A lone histidine stood in a loop at the edge of an otherwise helical site, where glutamates surrounded a strip of alanine, valine and leucine. The site belonged to a hemerythrin-like domain-containing protein from Mariprofundus erugo, and the binder was an 82-residue miniprotein. All structures and outcomes described here were predicted by computation, and none was tested experimentally.

Target sequence: MRNTPWTIEWSDELSMHNQEIDAEHKHFIQMVNEFNHEVTSKQHDKNEIVRIMGFILEDAAVHFANEELLFVENHFPLAMEHAEIHEQLLNKLEGVLKELKASNYSQEWVDLGGEIKNALIDHILNHDTQYIDYLRTE

Starting binder: MKYTKEEVIELLEKALEKMEEVIERASSEDRPEYEVLYRAARRLLYRLEKGLADSDKYFEVAETLAEAADLLAEEAEEEAKQ

Co-folded model of the target and the binder:
Amino acid sequence: MRNTPWTIEWSDELSMHNQEIDAEHKHFIQMVNEFNHEVTSKQHDKNEIVRIMGFILEDAAVHFANEELLFVENHFPLAMEHAEIHEQLLNKLEGVLKELKASNYSQEWVDLGGEIKNALIDHILNHDTQYIDYLRTE
Amino acid sequence: MKYTKEEVIELLEKALEKMEEVIERASSEDRPEYEVLYRAARRLLYRLEKGLADSDKYFEVAETLAEAADLLAEEAEEEAKQ
Repeated sequence: MRNTPWTIEWSDELSMHNQEIDAEHKHFIQMVNEFNHEVTSKQHDKNEIVRIMGFILEDAAVHFANEELLFVENHFPLAMEHAEIHEQLLNKLEGVLKELKASNYSQEWVDLGGEIKNALIDHILNHDTQYIDYLRTE
Repeated sequence: MKYTKEEVIELLEKALEKMEEVIERASSEDRPEYEVLYRAARRLLYRLEKGLADSDKYFEVAETLAEAADLLAEEAEEEAKQ
């Protein structure tokens, strides 16, 4: 029987080989894990779940802007394409927050957490890794 | 608390005005990069104006975007001098 609760574990395959970016990704992962911990606890509190998701969204907005500054500074050829992906992710996170505020059904909160996890991991592994070589400083 | 919401909004608005001028004059080769920064600044401003964000989290990146806008405007002026 598979365990329903999950925790995203940091691994070297997630690394961008950039200390600052990796620290931001680790922080984002930690906040998603805190969200999942809260929604799966017996003592879940809707106000706290909404607050954590709000922080995830704000931190993502800042993180994506910082990455986009780096894309331009380092002349990453796919900068616009990545910026569009960042906008799609932010729109998804905004939709999750709206659904959390509207719902009192805890299973729906758990399911939304899974959507965030999958979107985050997919973005790091399949899109962010494309700019690793443009972040090297020698 | 270092900046109010209104101060961060004003910072982003000034950066956006400079970026609009730079984009209008940009070569087709440079314009996509300028538009990336423009869209980043617009996205942050939208969130602040709609009450979706706390200004304290946005101040440092807004300041960096404003500095980038200044540098791009200086570069565009140097290129426009023929």

The binder's second and third helices, and the loop between them, faced the target. Each step edited the incumbent, the best binder up to that point, and was judged against it.

## Step 1: Positions 33, 37 and 65

Predicted affinity after p.Glu33Gln, p.Leu37Trp and p.Leu65Trp was greatly reduced. On the second helix, Gln33 kept the hydrogen bond to target His75 and added one to the Phe76 backbone, but Trp37 only grazed Leu69 and Val72, where leucine had packed. On the third, Trp65 spread from target Leu69 to Ala65 and Glu68. Two indoles may have been too bulky for this strip.

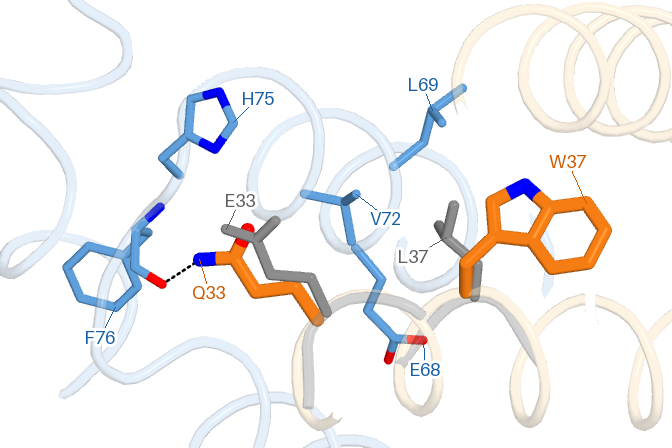
Edits p.Glu33Gln and p.Leu37Trp near target Leu69, Val72, His75 and Phe76, with old side chains gray, new ones orange and target residues blue. Throughout, dashed lines are the polar contacts of just the one model drawn; some don't hold up in repeat predictions, and the text doesn't count them.

## Step 2: Positions 36, 54 and 57

Together, p.Val36Trp, p.Asp54His and p.Lys57Leu likely made a far looser binder. Val36 had nestled among target Glu68, Val72, Ala79, Met80 and Ala83, while Asp54 had made a backbone hydrogen bond to Glu58 and Lys57 had touched Val62. The variant could not be placed reliably. Crowding in the valine's niche was a plausible but unproven cause.

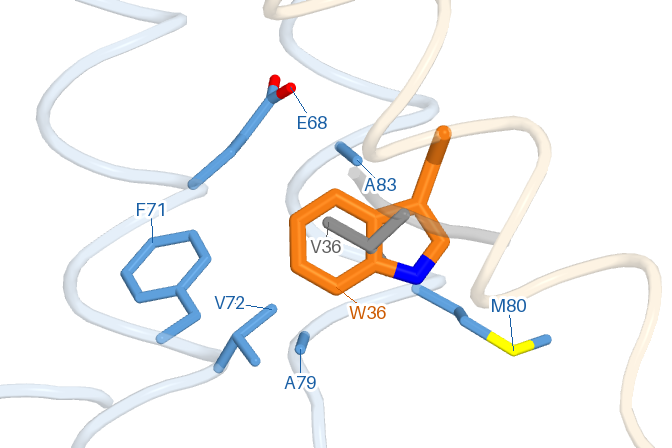
Edit p.Val36Trp among target Glu68, Val72, Ala79, Met80 and Ala83.

## Step 3: Positions 40, 43 and 58

Within the binder, p.Ala40Asp, p.Arg43Glu and p.Tyr58Trp sharply decreased predicted affinity. No dependable arrangement emerged. Ala40 had lain near target Glu68, Arg43 had formed a salt bridge with it, and Tyr58 had rested on Val62. Two new carboxylates facing an acidic surface probably met repulsion.

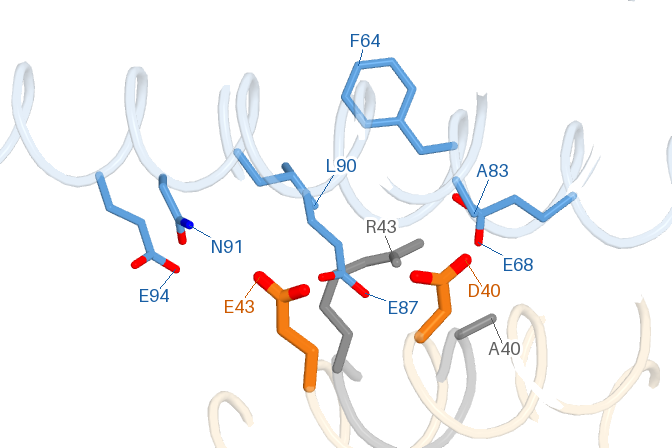
Edits p.Arg43Glu and p.Ala40Asp, laid onto the earlier design's pose, near target Glu68, Glu87 and Leu90.

## Step 4: Positions 35, 39 and 40

Introducing p.Glu35Asp, p.Arg39Tyr and p.Ala40Lys brought a steep decline in modelled binding. Glu35 and Arg39 had both leaned on target Met80, the arginine also pairing with Glu84 and Glu87. The variant's placement was too uncertain to reveal new contacts, though lysine may have lacked room where alanine had fitted.

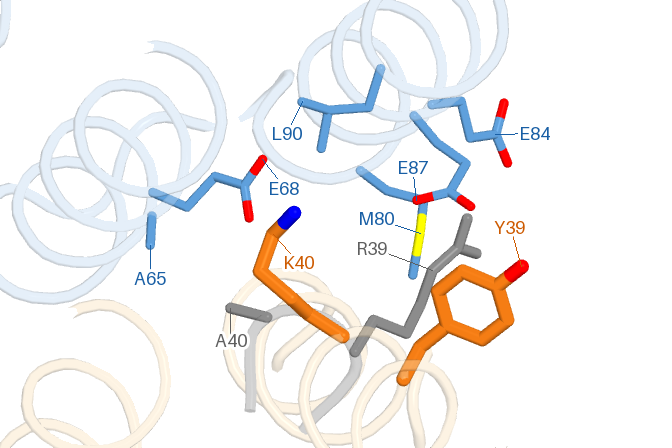
Edits p.Ala40Lys and p.Arg39Tyr near target Glu68, Met80, Glu84 and Glu87.

## Step 5: Positions 39 and 53

The p.Arg39Lys and p.Ala53Lys variant looked like a setback in the predictions. Lys39 kept the charge but neither salt bridge, and scarcely reached target Met80. In the loop, Lys53 withdrew from target Glu58, which also lost its bond to the binder's Asp54 backbone. Positive charge alone apparently did not secure pairing. The starting binder remained the incumbent.

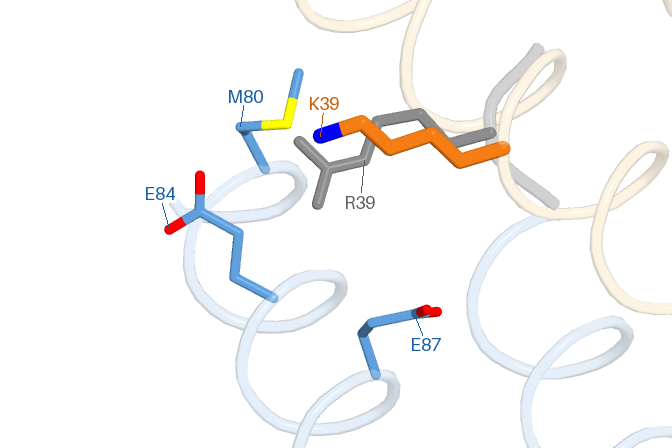
Edit p.Arg39Lys beside target Met80, Glu84 and Glu87.

## Step 6: Positions 58 and 79

Predicted affinity after p.Tyr58Thr and p.Glu79Arg was improved. Thr58, on the third helix, still packed against target Val62 and added a hydrogen bond to Glu58. Binder Ala40, Leu44 and Arg47 gained contacts with target Ala65, Val62 and Ala61, respectively, suggesting that the smaller side chain let the helices settle closer. Position 79 made no lasting contact, though an electrostatic contribution remained possible. Both edits were carried forward.

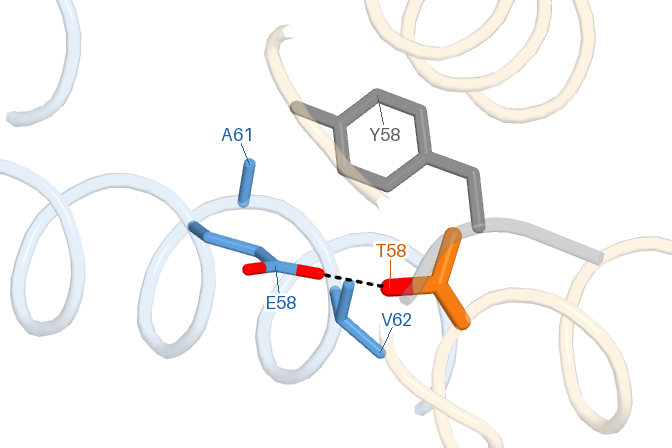
Edit p.Tyr58Thr beside target Glu58, Ala61 and Val62.

## Step 7: Positions 53 and 65

The pair p.Ala53Ser and p.Leu65Phe likely made a much looser binder, and was set aside. Ser53 touched target Glu58 as alanine had. Phe65 reached target Ala65 as well as Leu69, while binder Leu44 lost Val62. Like tryptophan earlier, the ring may have propped the helices apart.

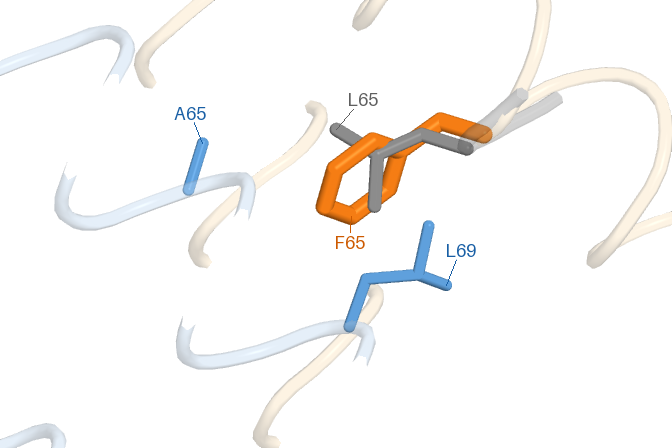
Edit p.Leu65Phe against target Ala65 and Leu69.

## Step 8: Positions 47 and 55

The p.Arg47Tyr and p.Ser55Gly changes did not appreciably alter predicted affinity, so the incumbent stayed. Tyr47 kept target Ala61 but gave up Leu57 and the Glu94 salt bridge. Gly55 retained only the backbone bond to target Glu58. A new hydrogen bond from binder Tyr46 to Glu94 and a salt bridge from Arg39 to Glu87 may have compensated.

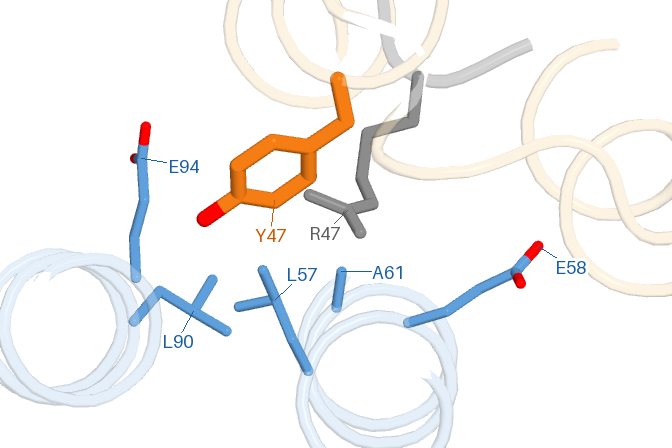
Edit p.Arg47Tyr near target Leu57, Ala61 and Glu94.

## Step 9: Positions 37, 58 and 65

With p.Leu37Tyr, p.Thr58Glu and p.Leu65His came a decline in predicted binding, and none was kept. Tyr37 added packing on target Val72, and His65 bonded to the target's Ala65 backbone. However, the new glutamate sat close to the target's own Glu58, replacing threonine's hydrogen bond with a probable repulsion.

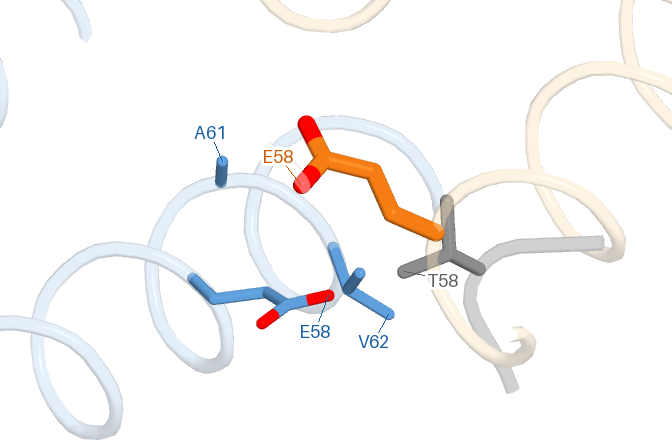
Edit p.Thr58Glu beside target Glu58, Ala61 and Val62.

## Step 10: Positions 35, 58 and 68

The p.Glu35Ser, p.Thr58Ser and p.Ala68Lys variant looked about even with the incumbent in the predictions, and did not displace it. Ser35 only brushed target Met80, and Ser58, lacking threonine's methyl, loosened from Glu58 and Val62. Lys68 packed against target Leu69 and Glu73, which alanine had hardly reached, perhaps offsetting those losses.

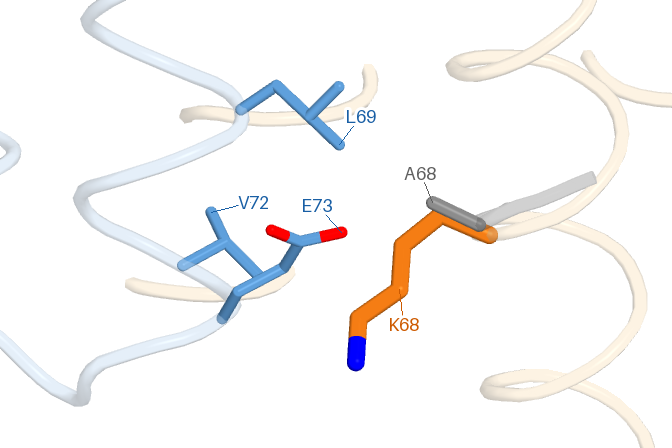
Edit p.Ala68Lys near target Leu69, Val72 and Glu73.

## Step 11: Positions 58 and 70

Predicted affinity after p.Thr58Leu and p.Asp70Asn was reduced, and both were dropped. Leu58 packed on target Val62 but had no hydroxyl for Glu58, which also lost its bond to the binder's Ser55 backbone. Since position 70 stayed clear of the target, the likelier explanation was that position 58 suited a small polar residue.

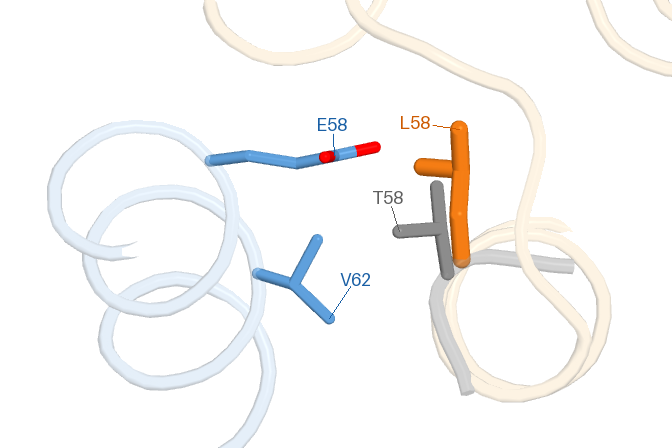
Edit p.Thr58Leu beside target Glu58 and Val62.

## Step 12: Positions 35 and 68

Combining p.Glu35Lys and p.Ala68Gly likely made a looser binder, leaving the incumbent in place. Lys35 lay on target Met80 as glutamate had, and Gly68 lost only alanine's faint touch on Leu69 and Glu73. The contacts explained little, although glycine may have destabilized the third helix.

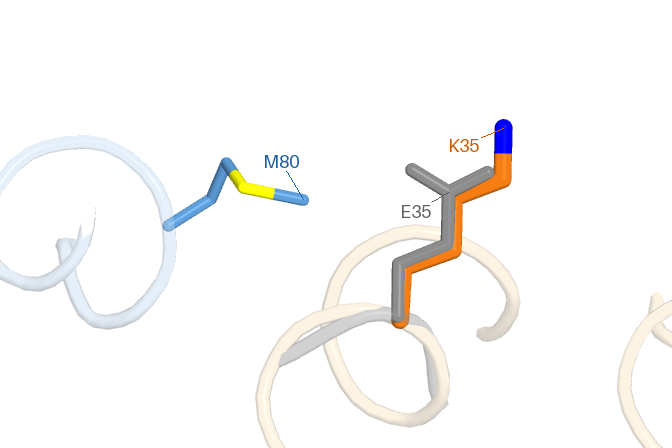
Edit p.Glu35Lys against target Met80.

## Step 13: Positions 33, 55 and 57

Within the binder, p.Glu33Asp, p.Ser55Tyr and p.Lys57Met greatly decreased expected affinity, and were discarded. The shorter Asp33 touched target Val72 but missed the His75 hydrogen bond, and Tyr55 lost both of serine's bonds to Glu58. Met57 traded salt bridges with target Glu20 and Glu24 for packing on Val62. Polar anchors thus vanished at both ends of the interface, and no single edit could be blamed.

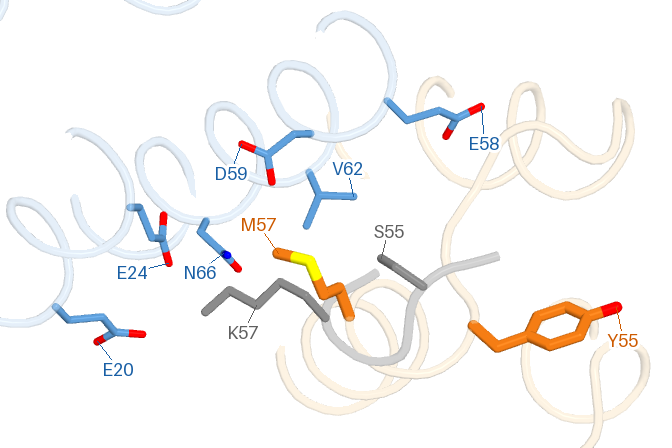
Edits p.Lys57Met and p.Ser55Tyr near target Glu20, Glu24, Glu58 and Val62.

## Step 14: Positions 32, 39 and 47

Introducing p.Pro32Leu, p.Arg39Tyr and p.Arg47Asn produced no clear shift in modelled binding, so the incumbent stood. Leu32 and Tyr39 packed on target Met80, which their predecessors had only skimmed. Asn47 lost target Leu57 and Glu94, but binder Arg43 switched from Glu68 to Glu94. Tolerance of Tyr39 here hinted that the other edits had caused the loss in step 4.

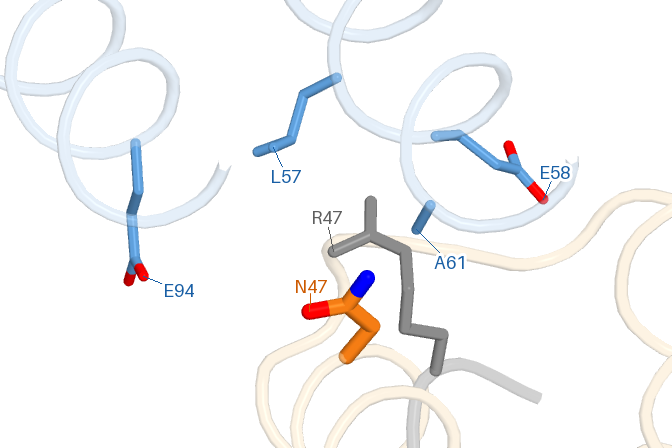
Edit p.Arg47Asn near target Leu57, Ala61 and Glu94.

## Step 15: Positions 32, 63 and 64

The p.Pro32Asp, p.Glu63Val and p.Thr64Arg variant looked like an advance in the predictions. Arg64 preserved threonine's packing on target Leu69 while adding a salt bridge to Glu20 and a hydrogen bond to Asn66. Asp32 settled on target Met80, and position 63 remained out of contact. Target Glu58 exchanged binder residues 53 to 55 for Arg47 and Leu52. The long, charged Arg64 was the most evident contributor, but was never tested alone. All three edits were carried forward.

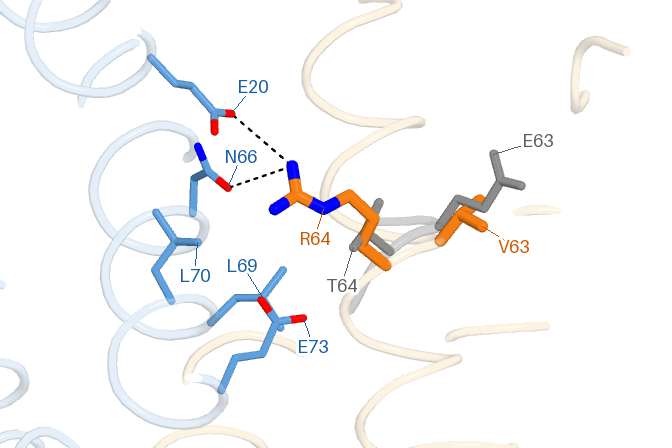
Edits p.Thr64Arg and p.Glu63Val near target Glu20, Asn66 and Leu69.

## Step 16: Positions 48, 54 and 61

Predicted affinity after p.Leu48Phe, p.Asp54Ser and p.Val61Met was essentially unchanged, and the edits were not retained. Position 48 made no persistent contact, while Ser54 gained hydrogen bonds to target Glu58. Met61 kept valine's contacts with target Val62, Ala65 and Asn66 and extended to Leu69, but binder Leu37 lost Leu69. Contacts seemed to be redistributed with little net gain.

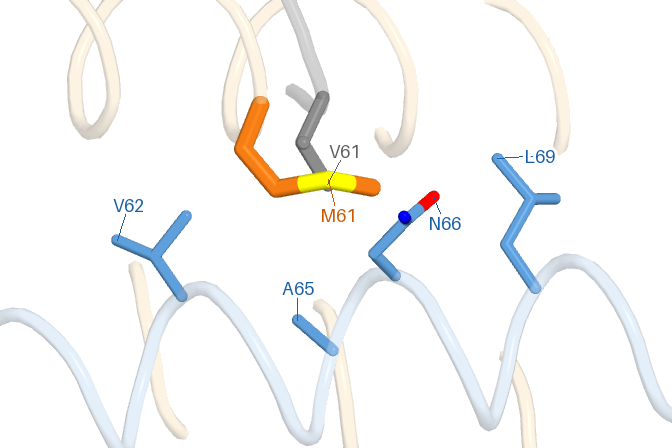
Edit p.Val61Met against target Val62, Ala65, Asn66 and Leu69.

## What the predictions favored

The best design came from step 15 and carried p.Pro32Asp, p.Tyr58Thr, p.Glu63Val, p.Thr64Arg and p.Glu79Arg. It was predicted to bind far better than the start, with a confidently modelled interface.

Final binder: MKYTKEEVIELLEKALEKMEEVIERASSEDRDEYEVLYRAARRLLYRLEKGLADSDKTFEVAVRLAEAADLLAEEAEERAKQ

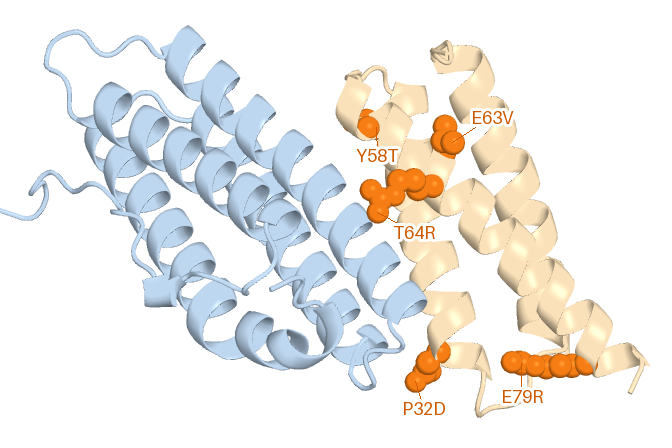
The final complex, with the target pale blue, the binder pale orange and side chains that differ from the start as orange spheres.

The predictions favored a compact aliphatic center. Binder Val36, Leu37, Ala40, Leu44, Val61 and Leu65 covered the target's strip from Val62 through Ala65, Leu69 and Val72 to Met80. Position 58 did best with threonine against target Val62, although its hydrogen bond to Glu58 was absent from the final model.

Around this center, they favored long positive side chains that reached the target's glutamates: Arg43 to Glu68 and Glu87, Lys57 to Glu20 and Glu24, and Arg64 to Glu20. Binder Glu33 held target His75, whereas Arg39 and Arg47 appeared replaceable when other contacts compensated.

Because edits always came in groups, the cautions remained inferences. The predictions argued against rings at binder positions 36, 37 and 65, charged replacements for Ala40, acids at 43 or 58, glycine within the third helix, and removing several polar anchors at once.